The target is a DUF4625 domain-containing protein from Bacteroidota, possibly a single domain of it: MKKTSFLLLAIAAFLSITSCKSCKDDLYPLELQNFDVRWFDDDNSGTQTAGDALTFGVQINSTDPDSDSQYVTEWEFTYYVNNSFGGLLRGDDHIQTNSLYFDADVAIGNLALPGPGILQQGDVVEFRLWARDNHGTELEHTHRFVIEE

The starting binder is a nanobody (VHH) of 124 residues: QVQLVESGGGLVQTGDSLRLSCAASGRTDSIKVMGWFRQAPGKERELVAAITRSGRGTYYADFAKGRFTISRDNAKNMLYLRMSSLKPEDTAVYYCAAMLRGLITGFEDYYDYWGQGTQVTVSS

Predicted complex (target, then binder):
């Protein structure tokens, strides 16, 4: 009786622990530890123009203290001009990392819309970062500027 | 390598709807962007729509907005173009295309793989 009772309690406690681990209610966010943007003024205008370039340095980390339990599986770094999707600059899928770093050098003049447009004064350019982890948690970040000349 | 095969083209009447399909096979896990292009007789090939692997980035040419819908099913390696309210000016060969690296979606030189095309003819 007493031996059987202790064994059942240990099995139940073990099953509860493993079941609770797989059924965690708390989701850990992805953290944008760094989103560094450096402006390179290729035409020496002192303004944000189509002749210029940007350098991005981006660091995304999982925040789960159990580093094997949360990892980035998919991400995209895209650009838009006046809310119209322009292209995919960087991205990956089917990966498993708890610390993601990438950089990107972008010549602004190469961000023309698909079709007949070149960037003009007043165009709104957005660089959009999206990432997703193995639990479906997402991170989004947007860097926005307006073409000045 | 990647192979793309279009289907679903045909002859339809003005106002009809049609769904194009593109089956991708081979090393499809490396595809970042897929797109539909079209080429009418005597014209240059032009981008119709494009979509990222996540489906979050979608582009439509002005003539397609409100009438066409691009979608993809990554589990089945399929790309779709649902075309509605078809007009005679939509008559063209439609091509499926795939881009392994992210670049400007409208420049056909950036697409690494192409299908053979499927004819869509819209009668008056």
């Amino acid at each position: 009786m007493k031996k059987t009772s202790f064994l059942l309690l240990a099995i139940a406690a073990f099953l509860s622990i493993t079941s609770c681990k797989s059924c965690k209610d708390d989701l850990y966010p992805l953290e944008l530890q760094n989103f560094d943007v450096r402006w390179f003024d290729d035409d020496n205008s002192g303004t944000q123009t189509a002749g210029d370039a940007l350098t991005f340095g981006v660091q995304i980390n999982s925040t789960d203290p159990d580093s094997d339990s949360q990892y980035v599986t998919e991400w995209e770094f895209t650009y838009y001009v006046n809310n119209s999707f322009g292209g995919l600059l960087r991205g990956d899928d089917h990966i498993q990392t708890n610390s993601l770093y990438f950089d990107a050098d972008v010549a602004i003049g190469n961000l023309a819309l698909p079709g007949p447009g070149i960037l003009q004064q007043g165009d709104v350019v957005e660089f959009r970062l999206w990432a997703r982890d193995n639990h479906g948690t997402e991170l989004e970040h947007t860097h926005r500027f307006v073409i000045e000349e | 390598q990647v192979q793309l095969v279009e289907s679903g083209g045909g002859l339809v009447q003005t106002g009809d709807s049609l769904r194009l399909s593109c089956a991708a096979s081979g090393r499809t896990d490396s595809i970042k962007v897929m797109g539909w292009f079209r080429q009418a007789p005597g014209k240059e090939r032009e981008l119709v729509a494009a979509i990222t692997r996540s489906g979050r980035g979608t582009y439509y040419a002005d003539f397609a907005k409100g009438r066409f819908t691009i979608s993809r099913d990554n589990a089945k390696n399929m790309l779709y173009l649902r075309m509605s309210s078809l007009k005679p000016e939509d008559t063209a060969v439609y091509y499926c295309a795939a881009m392994l690296r992210g670049l400007i979606t409208g420049f056909e030189d950036y697409y690494d793989y192409w299908g053979q095309g499927t004819q869509v003819t819209v009668s008056s």

The site consists mostly of β-strands. CDR3 of the binder forms backbone hydrogen bonds with target Gly86 and Leu88, and binder side chains cover target Phe85, Leu88 and Trp130. Lys32, Arg53 and Arg56 of the binder form salt bridges with the target's Asp92, Asp93 and Glu140. Numbering is sequential along each chain and follows no antibody scheme. All structures and effects described here are predicted, and none rests on measurement.

Modeling suggests that the binder loses much of its affinity upon T105S in CDR3. Thr105 lies against target Phe85 and hydrogen bonds to the backbone of Gly86 through both its main chain and its side chain. The mutant cannot be placed reliably on the target. Serine keeps the hydroxyl but lacks the methyl, so the branched shape probably matters.

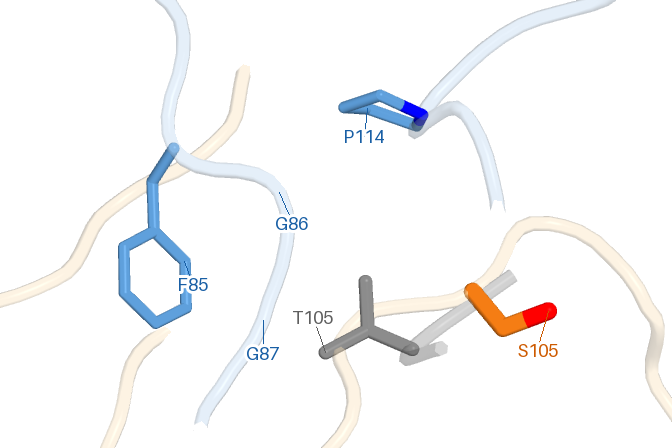
T105S near target Phe85, Gly86, Gly87 and Pro114, with the old side chain gray, the new one orange and target residues blue. In every panel, a dashed line is a polar contact in that particular model; only those that persist from model to model count as bonds in the text.

The T58W mutant is predicted to lose affinity sharply. Thr58 in CDR2 only grazes target Phe85, and with tryptophan no dependable binding mode emerges. The large indole may not fit this edge of the interface.

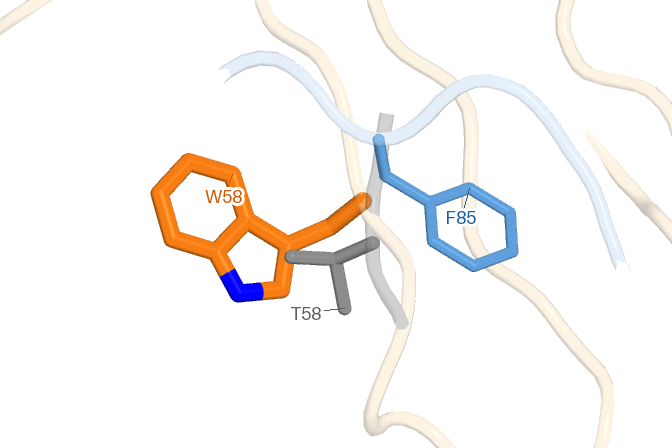
T58W beside target Phe85.

Next, G57L in CDR2 and G102A in CDR3 are examined together, and computed binding is essentially unaffected. The binder, however, sits differently. Gly57 lightly touches target Tyr80 and Phe85, whereas Leu57 rests on Leu88 and Gly91. Ala102 loses the glycine's faint contact with target Leu88 and Leu89. This result therefore does not show that the original arrangement tolerates either mutation.

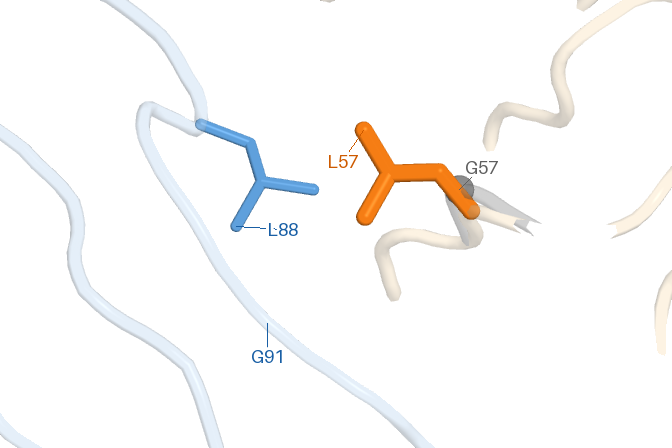
G57L near target Leu88 and Gly91, with the old binder laid onto the new pose.

The CDR2 pair S54I and Y59S appears in the model to impair binding. Ile54 contacts target Glu76, Asp93 and Trp130 but loses the serine's hydrogen bonds to Glu76. Ser59 still meets target Phe85 but, unlike tyrosine, does not reach Pro114. The salt bridge from binder Lys32 to target Asp92 also disappears. Either mutation could be responsible.

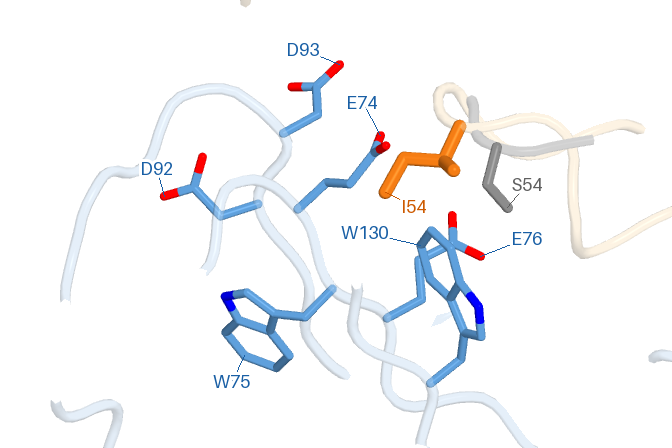
S54I among target Glu76, Asp92, Asp93 and Trp130.

Y59R seems to hurt predicted binding severely. Arginine contacts target Phe85 and Pro114 just as tyrosine does, so the contacts alone do not explain the loss. A flexible, charged side chain may suit this nonpolar patch less well than a flat ring.

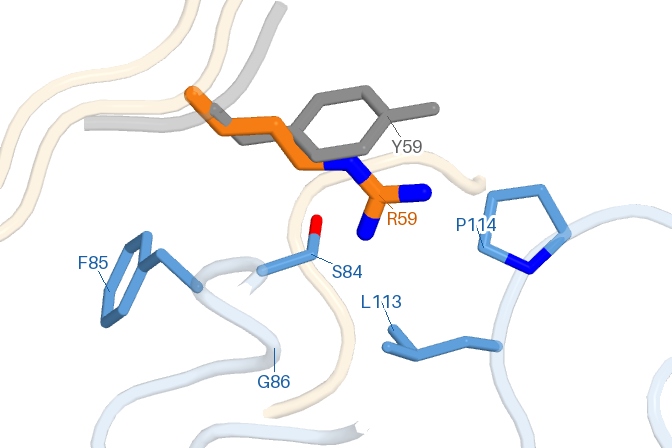
Y59R near target Phe85, Leu113 and Pro114.

Compared with the running best, still the starting design, the binder carrying L103F shows a large loss of computed affinity. Leu103 in CDR3 engages target Leu88 through a backbone hydrogen bond, and the mutant has no well-defined position on the target. A bulky ring could obstruct the close approach of the two backbones.

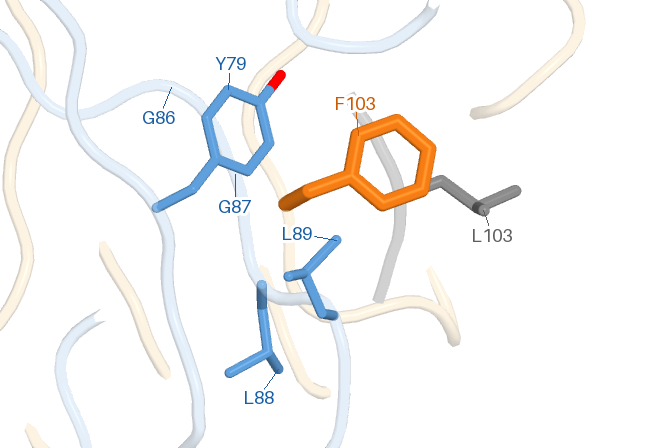
L103F near target Tyr79, Gly87 and Leu88, with the mutant laid onto the earlier design's pose.

Modeling suggests that the binder gains affinity upon T105V. Valine gives up the threonine's side-chain hydrogen bond but keeps the backbone bond to target Gly86 and the contact with Phe85. Together with the serine result, this implies that the position needs a β-branched shape more than a hydroxyl. The mutant becomes the running best.

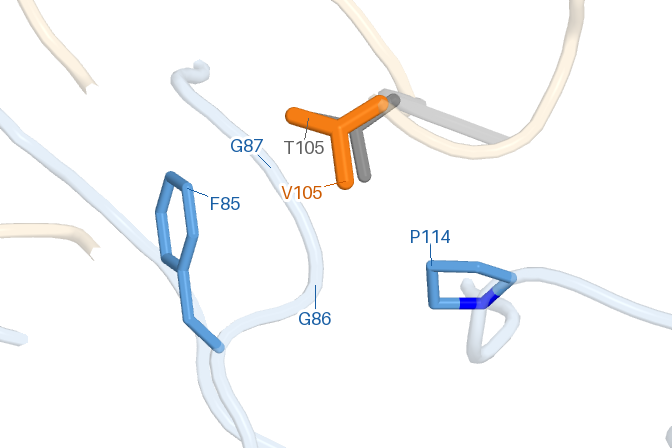
T105V near target Phe85, Gly86, Gly87 and Pro114.

The mutant combining T52V in CDR2 with D109E in CDR3 is predicted to gain affinity. Val52 loses the threonine's hydrogen bond to target Glu76, still lies against Glu76 and Phe85, and adds contact with Leu88. Binder residue 109 makes no persistent contact as either aspartate or glutamate. Better nonpolar packing at position 52 is a plausible cause, but neither mutation is tested alone. Both are carried forward.

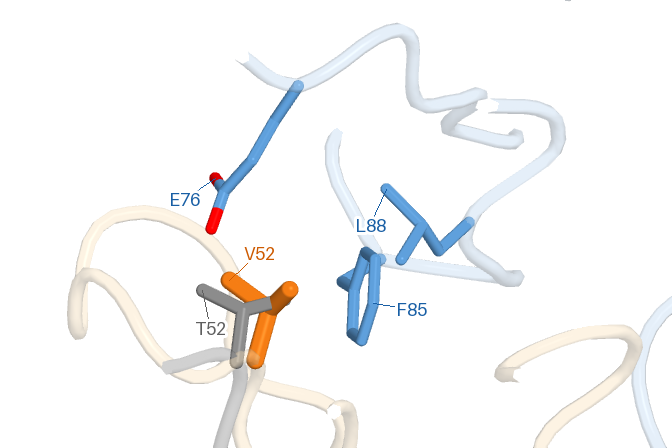
T52V among target Glu76, Phe85 and Leu88.

When A50Y is examined, modeled binding is greatly diminished. Ala50 in CDR2 just brushes target Phe85, and the mutant finds no convincing fit. There is probably too little room for another ring beside that phenylalanine.

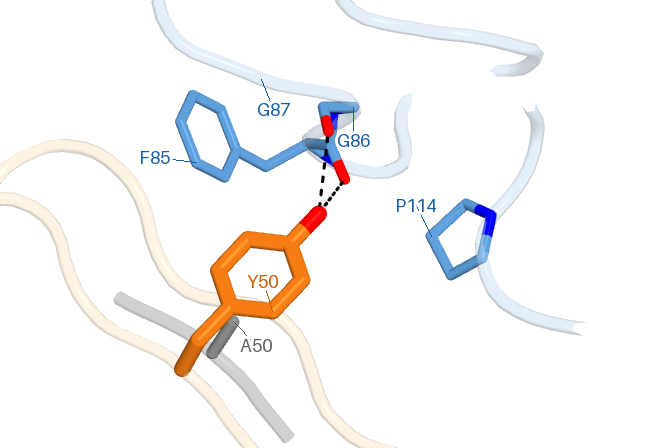
A50Y near target Phe85, Gly86, Gly87 and Pro114.

T58A appears to have no effect on predicted binding, and it is not retained. Alanine makes the same marginal contact with target Phe85 as threonine. Position 58 thus seems able to do without its hydroxyl and branch, although it does not accommodate tryptophan.

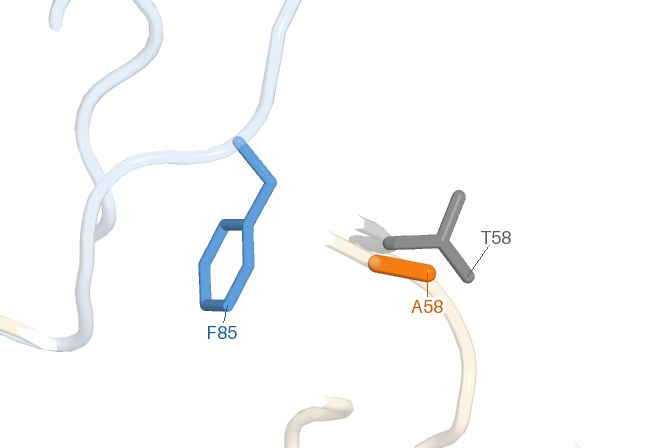
T58A beside target Phe85.

The CDR3 pair I104L and V105R seems to hurt computed binding badly. Ile104 lightly touches target Tyr79, Gly86 and Asn110, while Val105 lies against Phe85 and Gly86 and hydrogen bonds to the latter's backbone. The mutant's placement is uncertain. Losing two β-branched residues could disturb the backbone pairing, and arginine brings charge to a nonpolar spot, but these effects cannot be separated.

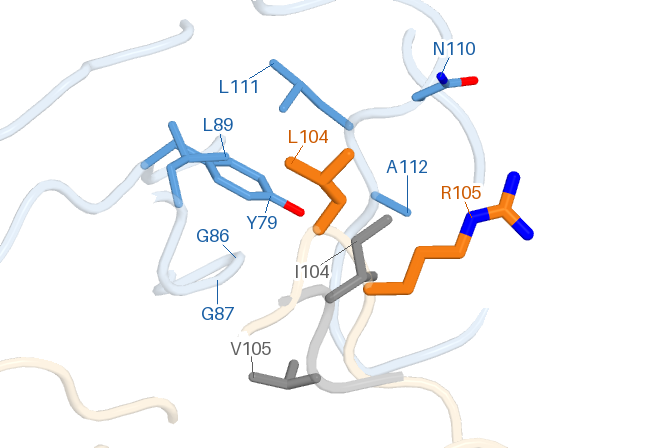
I104L and V105R near target Tyr79, Gly86, Gly87 and Asn110.

Relative to the running best, the binder carrying G57L alone shows a large loss of predicted affinity. Gly57 sits close to target Tyr80 and Phe85, and leucine leaves the complex poorly defined. The loop may need glycine's small size or backbone freedom here. That reading fits the earlier pairing with G102A, in which Leu57 is accommodated in a different binding mode.

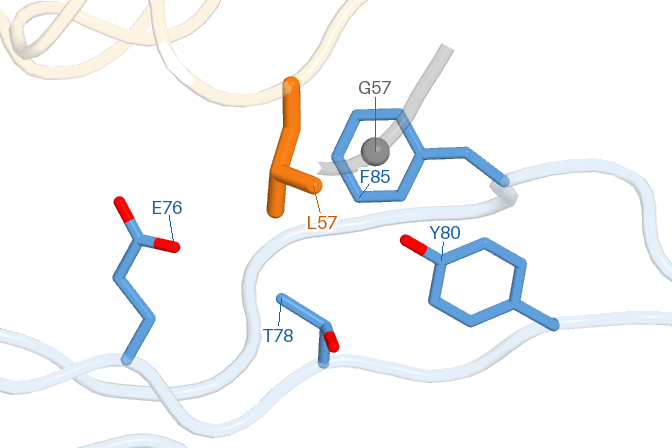
G57L near target Glu76, Thr78, Tyr80 and Phe85.

Modeling suggests that the binder loses affinity upon V33T in CDR1. Val33 makes light contact with target Leu88, which threonine does not sustain, and the neighboring Lys32 loses its salt bridge to target Asp92. The two side chains are similar in shape, so the hydroxyl is probably a poor partner for the leucine.

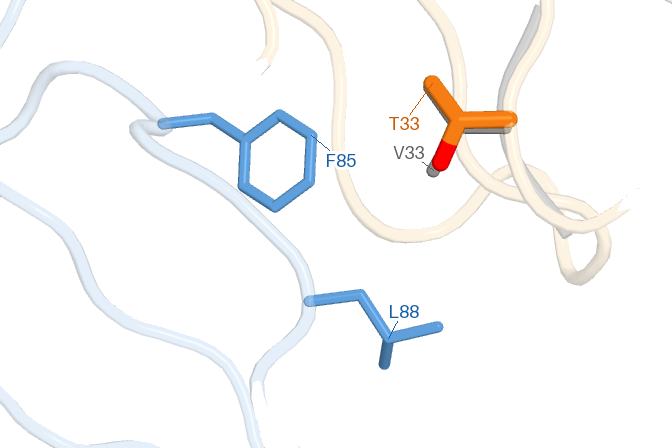
V33T near target Phe85 and Leu88.

The G106P mutant is expected to lose much of its affinity. Gly106 in CDR3 skims target Pro114, and the mutant yields no trustworthy arrangement. Proline restricts the backbone and may distort the loop just after the bond between binder Val105 and target Gly86.

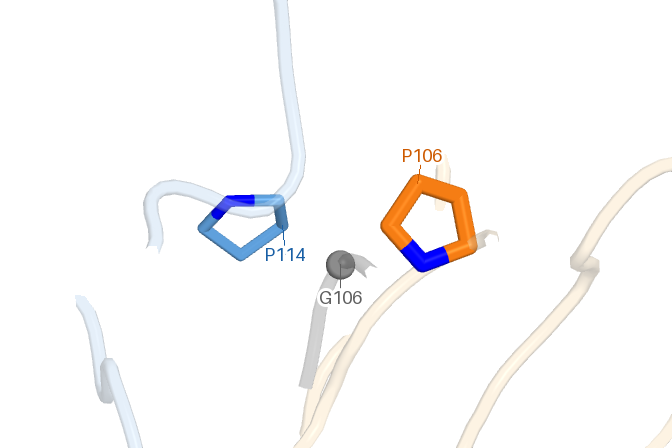
G106P beside target Pro114.

When L103G is examined, computed binding is enhanced. Glycine keeps the backbone hydrogen bond to target Leu88, and binder Val33 now sits more firmly against that residue. Considering the loss with phenylalanine, side-chain bulk at position 103 seems to hinder a contact that the main chain makes. The mutant becomes the running best.

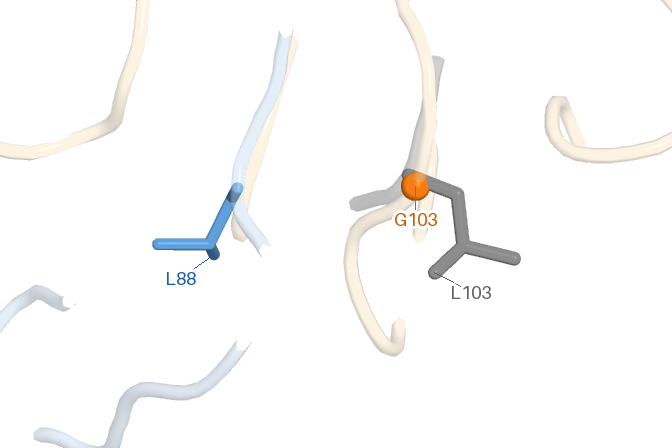
L103G beside target Leu88.

G57L combined with G102Q appears in the model to impair binding greatly. The two glycines make only slight contacts, Gly57 with target Tyr80 and Phe85 and Gly102 with Leu88, and the mutant cannot be positioned with any certainty. G57L alone already causes a large predicted loss, so the effect of the glutamine is unknown.

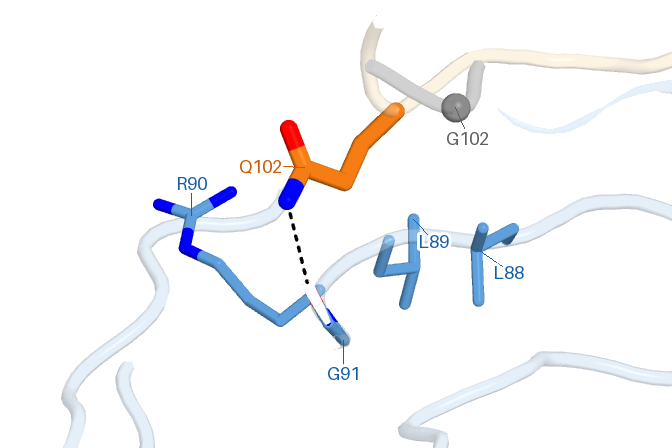
G102Q near target Leu88, Leu89, Arg90 and Gly91.

Y59F seems neutral for predicted binding, and tyrosine stays. Both rings cover target Phe85, Leu113 and Pro114. In light of the arginine and serine mutants, the aromatic ring probably does the work, and the hydroxyl is dispensable.

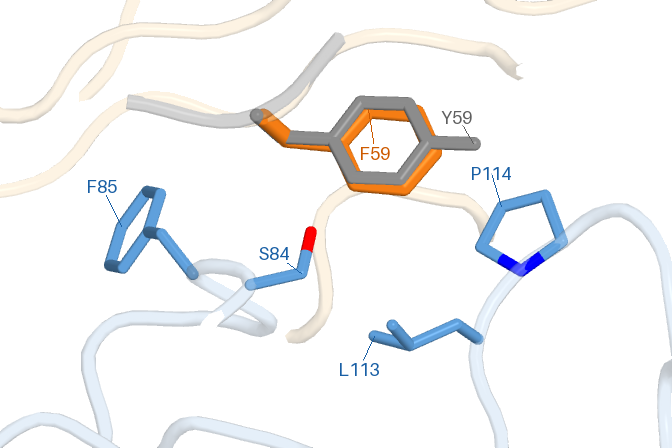
Y59F near target Ser84, Phe85, Leu113 and Pro114.

The best design overall carries T52V, L103G, T105V and D109E. It is predicted to bind far better than the starting design, with a confidently modeled interface: QVQLVESGGGLVQTGDSLRLSCAASGRTDSIKVMGWFRQAPGKERELVAAIVRSGRGTYYADFAKGRFTISRDNAKNMLYLRMSSLKPEDTAVYYCAAMLRGGIVGFEEYYDYWGQGTQVTVSS

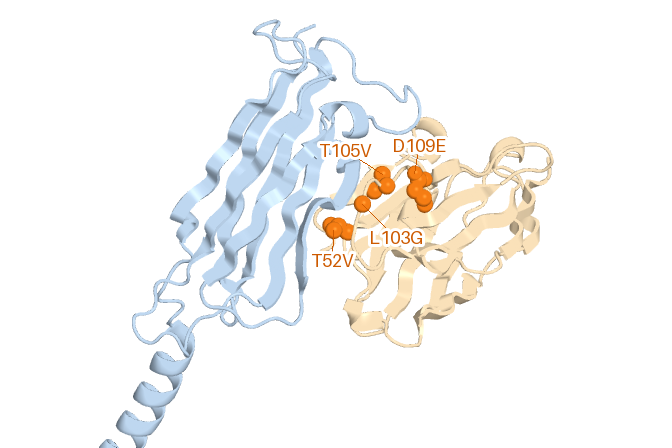
The final complex, with the target pale blue, the binder pale orange and the side chains that differ from the start as orange spheres.

For this target, the predictions favor a binder that pairs its backbone with the strand running from Phe85 to Leu88. In the final design, binder Thr58, Val105 and Gly103 hydrogen bond through their main chains to target Phe85, Gly86 and Leu88, respectively. Glycine is preferred at binder position 103 and a nonpolar, β-branched residue at 105. Valines at 33 and 52 cover target Leu88, and Ile104 meets target Tyr79 and Asn110. Position 59 favors an aromatic ring over target Phe85, Leu113 and Pro114.

Polar contacts border this core. Binder Lys32 and Arg53 pair with target Asp93, Arg56 pairs with Glu140, and Ser54 hydrogen bonds to Glu76, although none of these binder residues is mutated on its own. The predictions disfavor bulky side chains at binder positions 50, 57, 58 and 103, as well as threonine at 33, arginine at 59, serine at 105 and proline at 106.